# Antibody Fv design against a molybdopterin synthase sulfur carrier subunit

The target was the molybdopterin synthase sulfur carrier subunit from an unclassified Marinobacterium.

Target sequence (residues cited without a prefix): MLKIVYFASLKDRIGRSEESIDLPEGISSVDSLIDHLSTMHGEEWSSTINGSTVLVAVNHEMSDRSAPIKEGDEVAFFPPVTGG

Starting Fv (heavy chain H:, light chain L:, each numbered sequentially): VH: DVQLQESGPSLVKPSQTLSLTCSVTGDSDDDDWFSWIRKFPGNRLEYMGFVNGYGFMYYNPSLKSRISITRDTSKNQYYLDLNSVTTEDTATYYCANYDLEYWGQGTLVTVSA VL: DIVLTQSPATLSVTPGNSVSLSCRASQSIKNDVHWYQQKSHESPRLLIKYASTLHSGIPSRFSGSGSGTDFTLSINSVETEDFGMYFCQQTLELPRTFGGGTKLEIK

Predicted structure:
């Protein structure tokens, strides 16, 4: 199982705070995971995750979308961080 | 607005762990990110890393084997641990918010035998 | 890491005159540069965000310009409270990095 977590305003825009999936064969990076989840959830999910500078973390460490992932990992999404 | 204050020892011996606390008061929540920065003698600044209230973090690769940044959200405190220090870790240590708009007063830590 | 080179290292000025401080990046950082002032025994103070955006509460005699690799902090009619260290910082890439600073001192 791969765990996906949504933080701050993304929870409301996505409509959930987390989900879990079995990691399909051939999905080994955050980019490929985003493509898979876009297919599962549709255009509204895709535009939310891809339409702004959404940040990503793998296993609580901030990373970029090329980061590798494997079964048992946690992938977190955050809206762009602003000051104040 | 937020206020930040660093606390911890001012003198640490080589090979020990430097441990500092950042106390945050004012308007913040678990989605906010807090940074650690240090200023060496000679005015060089180094961005050490950041963490949010959920424990998501980033560490400067130059420190990655020695640094840990953690939190206790019930106390609204953020912690810096730097292991295996040498005299080259002598610096003034600051905590700040992510945008570096609000800074603590800074605390000088001297690493000396 | 992106290196920021500030020049000059020290700048002596008579109050009332205007100055410009340089920050040069080792690669393009678009407009993701920020300027800080630090006086003796104080914490850094944010002056300019994103190359040219004046931070709230900062006097209008401060201004920033530039994009890409070359950035300038300008102080029109320097006042005695302006003396101290000035740092640029980039936030385009991690790790965030600072310039080496320019000391502004009274002539």
């Amino acid at each position: 199982m791969l765990k996906i977590v949504y933080f701050a305003s993304l929870k409301d825009r996505i409509g959930r705070s987390e989900e879990s999936i079995d990691l399909p064969e051939g999905i080994s990076s955050v980019d490929s995971l985003i493509d898979h989840l876009s297919t599962m959830h549709g255009e509204e999910w895709s535009s939310t995750i891809n339409g702004s500078t959404v940040l990503v973390a793998v296993n609580h460490e901030m990373s970029d979308r090329s980061a590798p992932i494997k079964e048992g990992d946690e992938v977190a999404f955050f809206p762009p961080v602003t000051g104040g | 607005d937020v206020q930040l204050q660093e606390s911890g020892p001012s003198l640490v011996k080589p090979s020990q762990t430097l441990s500092l606390t950042c106390s945050v008061t004012g308007d913040s929540d678990d989605d906010d990110w807090f940074s650690w920065i240090r200023k060496f003698p000679g005015n060089r600044l180094e961005y050490m890393g950041f963490v949010n209230g959920y424990g998501f973090m980033y560490y400067n690769p130059s420190l990655k084997s020695r640094i840990s940044i953690t939190r206790d959200t019930s106390k609204n405190q953020y912690y810096l641990d730097l292991n295996s220090v040498t005299t080259e870790d002598t610096a003034t240590y600051y905590c700040a918010n992510y945008d570096l708009e609000y800074w603590g007063q800074g605390t000088l830590v001297t690493v000396s035998a | 890491d992106i290196v920021l080179t500030q020049s000059p290292a020290t700048l002596s000025v008579t109050p009332g005159n205007s100055v410009s401080l340089s920050c040069r990046a080792s690669q393009s950082i678009k407009n993701d540069v920020h300027w800080y002032q630090q006086k003796s025994h104080e914490s850094p103070r944010l002056l300019i965000k994103y190359a040219s955006t004046l931070h709230s509460g900062i006097p209008s005699r401060f201004s920033g310009s530039g994009s890409g690799t070359d950035f300038t902090l300008s102080i029109n009619s320097v006042e005695t409270e302006d003396f101290g260290m000035y740092f640029c910082q980039q936030t385009l890439e991690l790790p965030r990095t600072f310039g080496g600073g320019t000391k502004l001192e009274i002539k």

All structures and effects on binding were computed, and none was measured.

Variant 1 combined H:F50→I + H:F56→Y + L:L92→S + L:L94→I. In CDR-H2, H:F50 lay against M62 and H:F56 against F7, A57, H60, A76 and F78, while neither CDR-L3 leucine held a steady contact. The variant was predicted to boost binding greatly and became the baseline. H:Y56 kept the ring's contacts and added a hydrogen bond to E74, H:I50 still met M62, L:I94 reached M62 and S63, and L:S92 stayed free. H:W33 and H:Y98 picked up L55, while H:D99 lost G83. A hydroxyl suits a hydrophobic patch with an acid at its rim, though no single mutation could be credited.

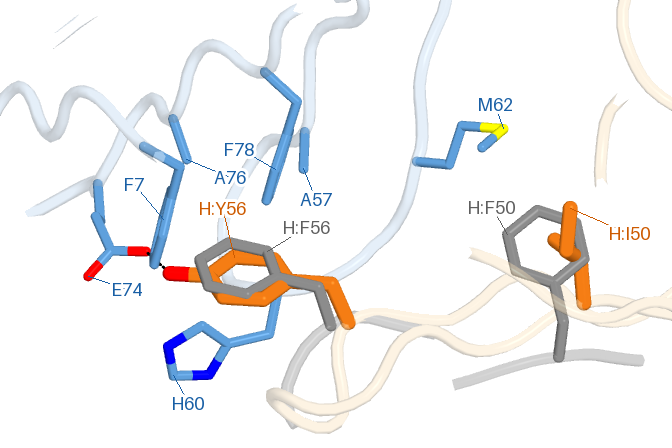
H:F56→Y and H:F50→I near F7, M62, E74 and F78, with old side chains in gray, new ones in orange and target residues in blue. In every panel, a dashed line is a polar contact in that particular model; a bond that most other predictions lack is treated as absent in the text.

Variant 2 made H:Y56→L + H:Y98→K, replacing the ring on the F7/F78 patch and a CDR-H3 tyrosine that rested on L55. It ranked far lower, and no binding mode could be modelled with confidence. Leucine probably covered less of the patch and could not hydrogen-bond to E74, while lysine brought charge to a hydrophobic spot. Either could have been responsible.

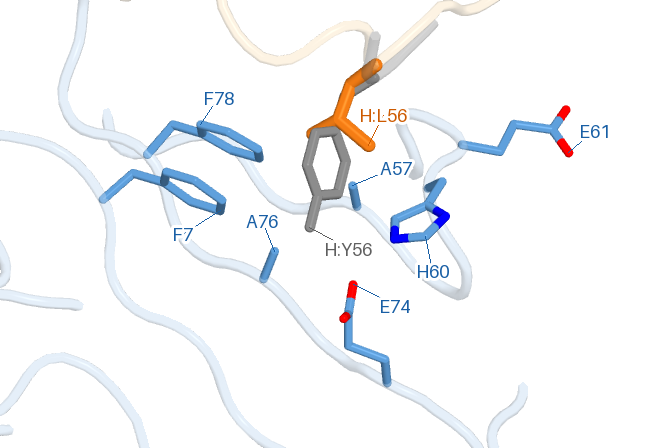
H:Y56→L, laid onto the baseline pose, with F7, A57, H60, E74, A76 and F78.

Variant 3 carried H:Y54→D + H:M57→F + H:Y58→F + L:I94→L. H:Y54 had touched F7, H:M57 had paired its backbone with H60 and M62 and touched E61, H:Y58 had grazed E61 and M62, and L:I94 had met M62 and S63. The set was predicted to weaken binding. Those contacts all survived, and H:F57 added side-chain packing on H60, as did H:Y98 on M62. The contacts therefore explained little, although aspartate was plausibly a poorer neighbor for F7 than tyrosine.

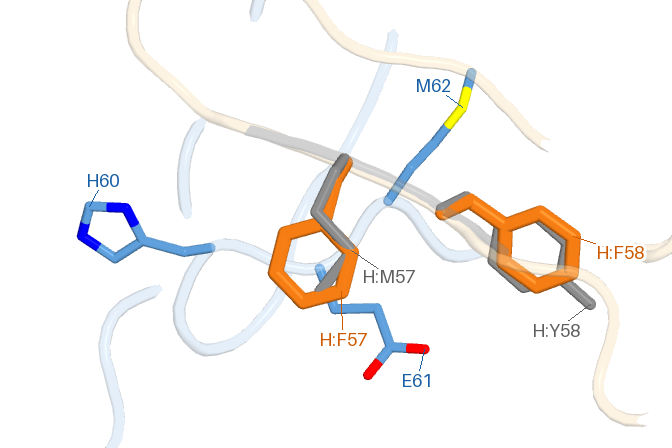
H:M57→F and H:Y58→F beside H60, E61 and M62.

Variant 4, H:Y56→M + H:Y58→F, changed the tyrosine bonded to E74 and the one skimming E61 and M62. It was expected to be a much weaker binder and yielded no reliable pose. Since variant 3 had kept its pose with H:F58, the likelier cause was H:M56, a flexible chain with neither a flat ring nor a hydroxyl.

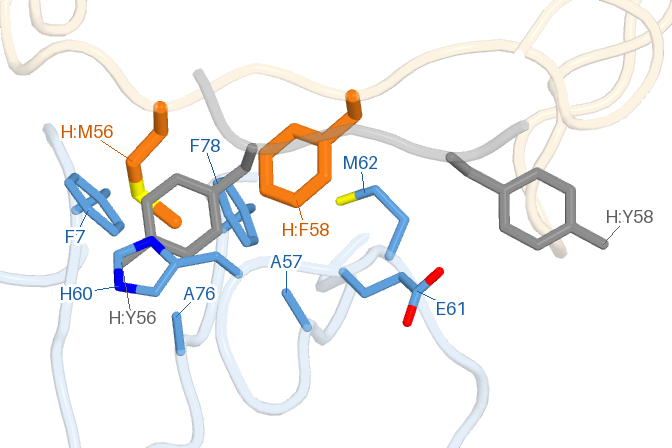
H:Y56→M and H:Y58→F with F7, A57, H60, E61, M62, A76 and F78.

Variant 5 paired H:I50→L + H:Y54→G, at residues that contacted M62 and F7 respectively. It underperformed badly in silico, leaving its placement on the target uncertain. Glycine removed the side chain facing F7 and may have loosened CDR-H2, while leucine's different branching may have fitted M62 less well. The two effects were not separated.

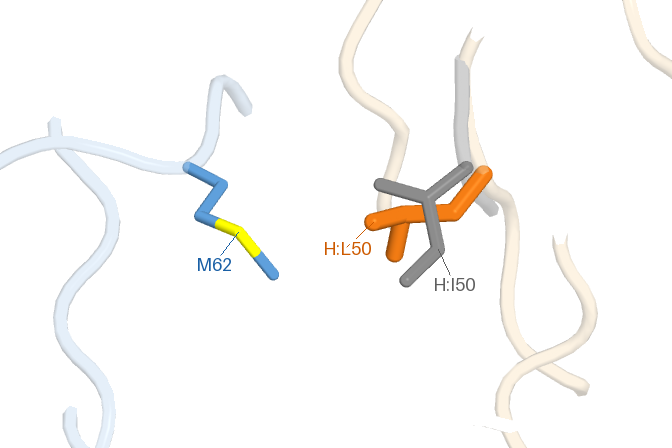
H:I50→L, laid onto the baseline pose, next to M62.

Variant 6 introduced H:W33→T + H:G55→N. The CDR-H1 tryptophan had spanned L55, M62 and F78, and the glycine had only brushed H60. Predicted binding diminished sharply, with no dependable model of the complex. Threonine was probably too small to bridge those hydrophobic residues, though replacing the glycine could also have strained the CDR-H2 turn.

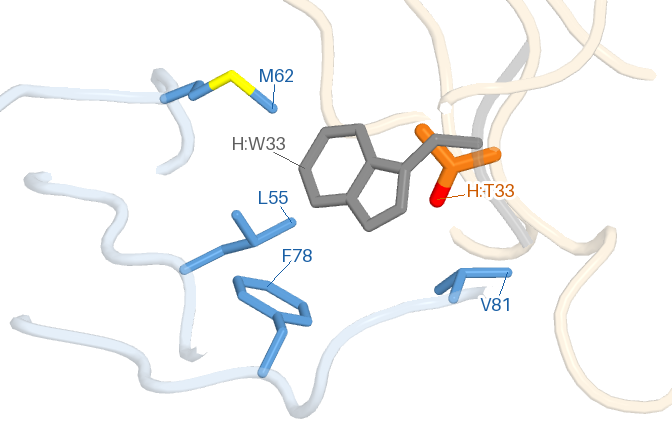
H:W33→T, laid onto the baseline pose, with L55, M62, F78 and V81.

Variant 7 was H:M57→P alone, at the residue whose backbone hydrogen-bonded to H60 and M62. It ranked lower. H:P57 made no stable contact and the pose shifted: H:N52 and H:Y54 moved onto F78, while H:D31 left A8 and H:Y98 left L55. Proline has no backbone NH to donate and restricts the main chain, which likely broke the pairing that held CDR-H2 in register.

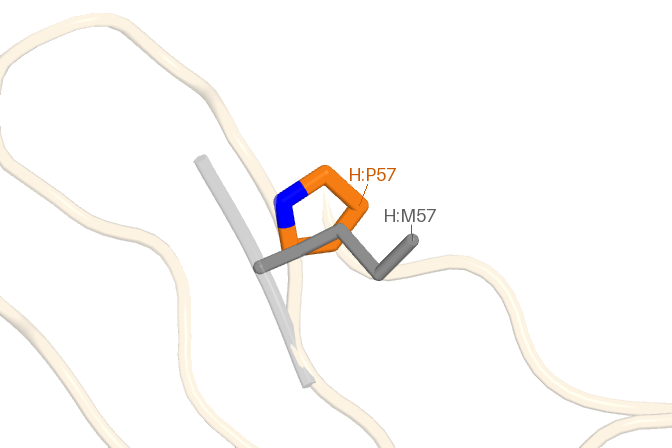
H:M57→P, with the old binder laid onto the new pose and no target residue near enough to draw.

Variant 8 tested H:D31→Y + L:E93→D. H:D31 in CDR-H1 had rested on A8, and L:E93 had made glancing contact with D64. The pair was predicted to diminish binding. H:Y31 reached only A8 despite its size, and L:D93 sat close to the negative charge of D64. Repulsion there and unproductive bulk at H:31 were both possible causes.

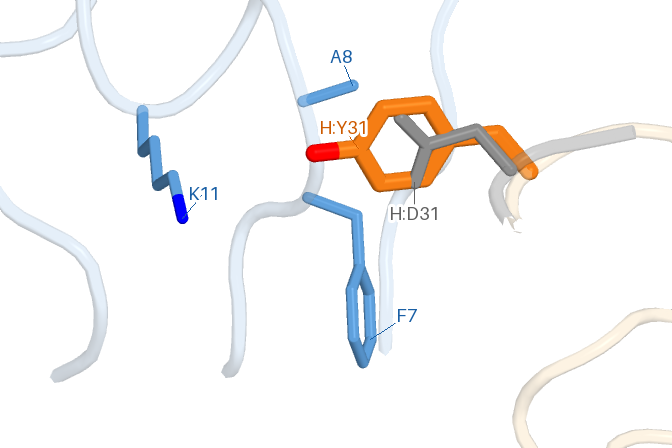
H:D31→Y near F7, A8 and K11.

Variant 9, H:Y98→H + L:Y50→F, altered the ring on L55 and a CDR-L2 tyrosine at the fringe of T53. It underperformed the baseline in silico. H:H98 touched both L55 and V81, and H:Y102 gained G83, but L:F50 had no lasting contact. The smaller, more polar histidine may have suited this hydrophobic surface less well, or the lost light-chain hydroxyl may have mattered.

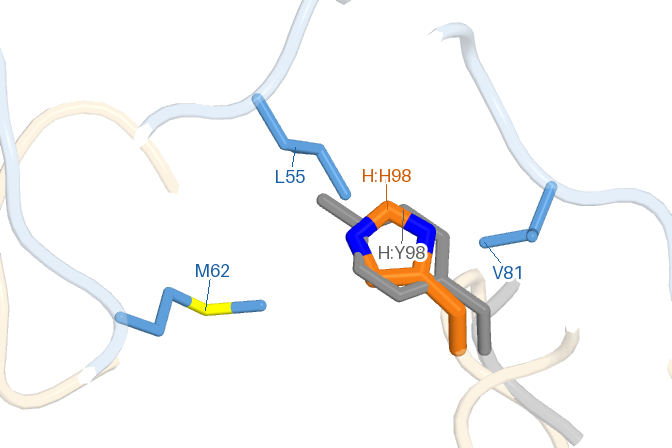
H:Y98→H with L55, M62 and V81.

Variant 10 swapped aspartates for their amides, H:D31→N + L:D32→N. The first had touched A8, and the second, in CDR-L1, had no consistent partner. This design was expected to be a stronger binder and became the baseline. H:N31 kept A8, packed against P79 and hydrogen-bonded to its backbone, while H:Y54 gained F78. Asparagine can donate a hydrogen bond to a carbonyl, which a charged aspartate cannot, so this was the likeliest reason. L:N32 stayed off the target, but a contribution from its lost charge could not be excluded.

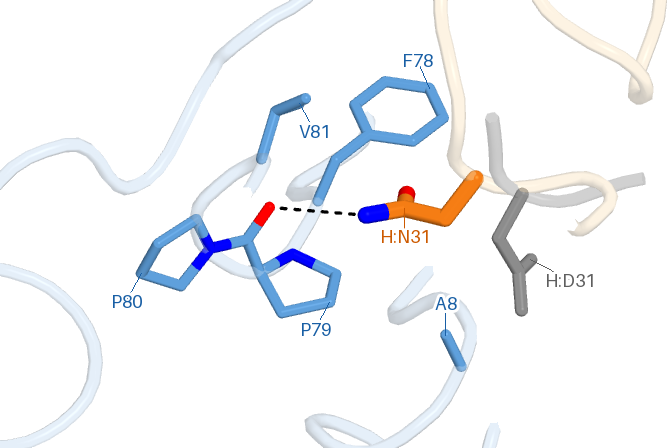
H:D31→N with A8, F78, P79, P80 and V81.

Variant 11 comprised H:N52→Q + H:E101→S + H:Y102→P + L:I94→V. The heavy-chain residues had lightly touched F78, G83 and G84 respectively, and L:I94 had leaned on S63. It ranked far below the baseline. H:Q52 packed against F78 and L:Y50 hydrogen-bonded to T53, but H:N31 lost P79 and H:Y54 lost F78. H:S101 lost touch, H:P102 still grazed G84, and L:V94 only skimmed M62 and D64. The longer glutamine may have displaced its neighbors, or proline may have reshaped CDR-H3.

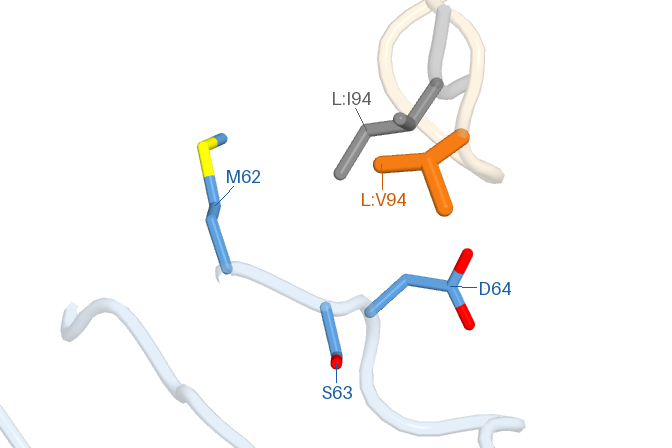
L:I94→V beside M62, S63 and D64.

Variant 12, H:L100→A, trimmed a CDR-H3 residue with no steady target contact. Predicted binding was essentially unchanged, and the baseline stayed. Alanine made no contact either, suggesting that the interface did not depend on this side chain.

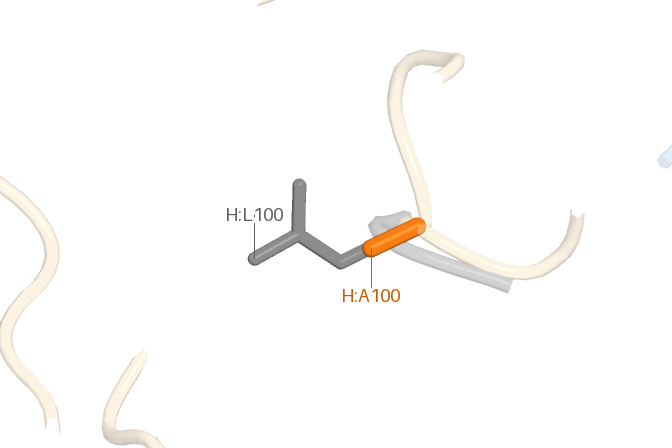
H:L100→A, with no target residue near enough to draw.

Variant 13 made H:M57→N at the residue paired with the backbones of H60 and M62. It ranked about level with the baseline and was not carried forward. Asparagine preserved the pairing, as phenylalanine had and proline had not. The main chain thus appeared to matter more here than the side chain.

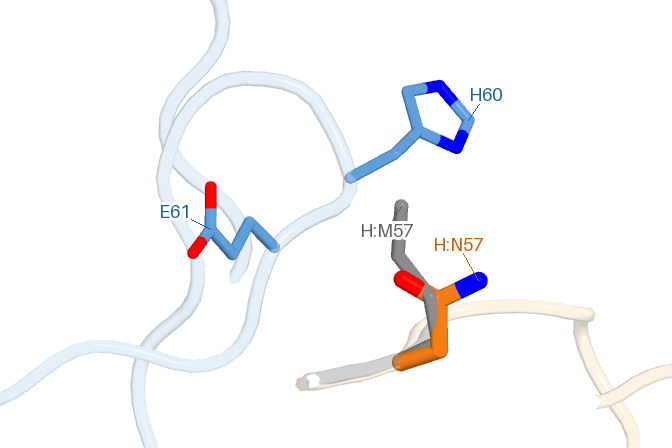
H:M57→N beside H60 and E61.

Variant 14 changed CDR-H2 with H:I50→F + H:N52→I + H:Y54→E + H:M57→I. H:I50 had contacted M62, H:N52 had brushed F78, H:Y54 had covered F7 and F78, and H:M57 had supplied the backbone pairing. The combination was predicted to weaken binding severely and produced no trustworthy pose. H:F50 had been compatible with the starting pose, which made the other mutations likelier causes. Glutamate against aromatic rings was one candidate, and the β-branched isoleucines were another.

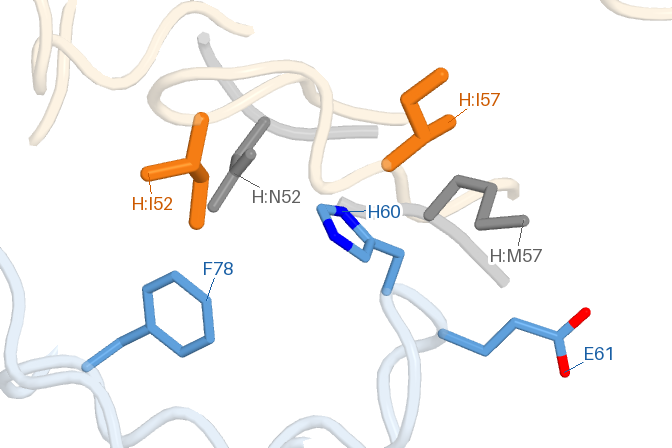
H:M57→I and H:N52→I with H60, E61 and F78.

Variant 15 was the single mutation H:N31→Y, at the asparagine that touched A8 and hydrogen-bonded to P79. It was expected to be a far weaker binder. Tyrosine retained A8 but lost both the packing and the bond to P79. This isolated the value of H:N31 and supported the inference that the site favored a short hydrogen-bond donor over a large ring.

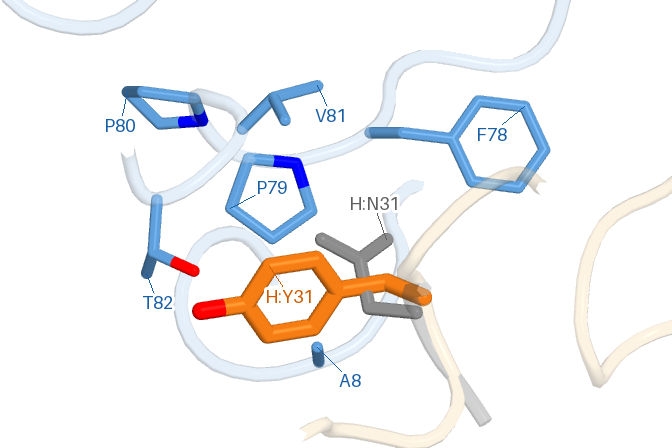
H:N31→Y with A8, F78, P79, P80, V81 and T82.

Variant 16, L:P95→F, replaced a CDR-L3 proline that had no regular contact with the target. It outperformed the baseline in silico and was kept. Phenylalanine made no steady contact either, so the contacts did not explain the gain. An indirect effect on loop shape or on packing between the chains was possible.

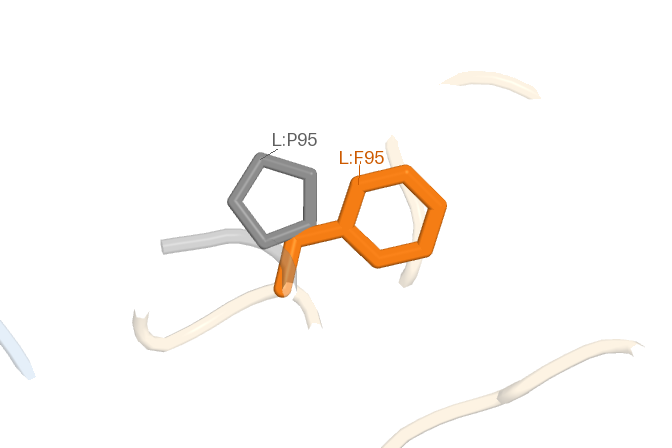
L:P95→F, with no target residue near enough to draw.

Variant 16 was the best design overall and ranked far above the start, with a confidently predicted interface. It carried H:D31→N + H:F50→I + H:F56→Y + L:D32→N + L:L92→S + L:L94→I + L:P95→F.

Final sequence: VH: DVQLQESGPSLVKPSQTLSLTCSVTGDSDDNDWFSWIRKFPGNRLEYMGIVNGYGYMYYNPSLKSRISITRDTSKNQYYLDLNSVTTEDTATYYCANYDLEYWGQGTLVTVSA VL: DIVLTQSPATLSVTPGNSVSLSCRASQSIKNNVHWYQQKSHESPRLLIKYASTLHSGIPSRFSGSGSGTDFTLSINSVETEDFGMYFCQQTSEIFRTFGGGTKLEIK

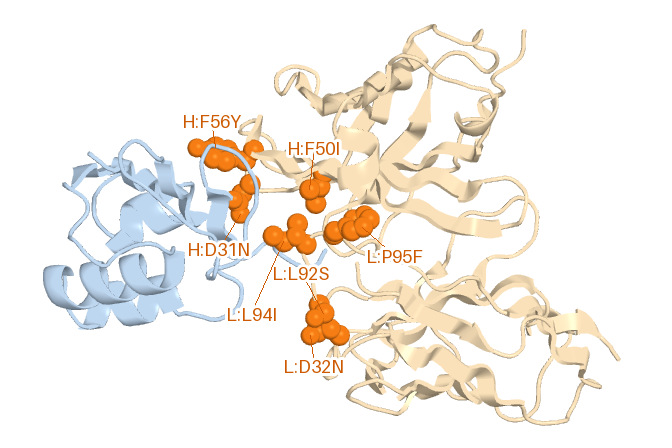
The whole final complex, with the target in pale blue, the binder in pale orange and side chains that differ from the start as orange spheres.

For this target, the predictions favored aromatic cover of the hydrophobic face, with hydrogen bonds at its edges. H:Y56 sat on F7, A57, H60, A76 and F78 and bonded to E74. Around it, H:W33 spanned L55, M62 and F78, H:Y54 covered F7 and F78, and H:Y98 met L55 and V81. Isoleucines at H:50 and L:94 flanked M62. The edges called for a small amide at H:31 to reach the P79 carbonyl and a free backbone NH at H:57 for pairing with the H60–M62 loop. At E61, H:Y58 provided packing and the framework residue H:K64 a salt bridge, though the lysine was never varied. L:F95 was favored for reasons that remained unclear.

The clearest things to avoid were proline at H:57 and tyrosine at H:31, each tested alone. Variants that put smaller, non-aromatic or charged residues at H:33, H:54, H:56 or H:98, or brought an acid close to D64, also ranked lower, but always alongside other mutations. Alanine at H:100 and asparagine at H:57 were predicted to be tolerated.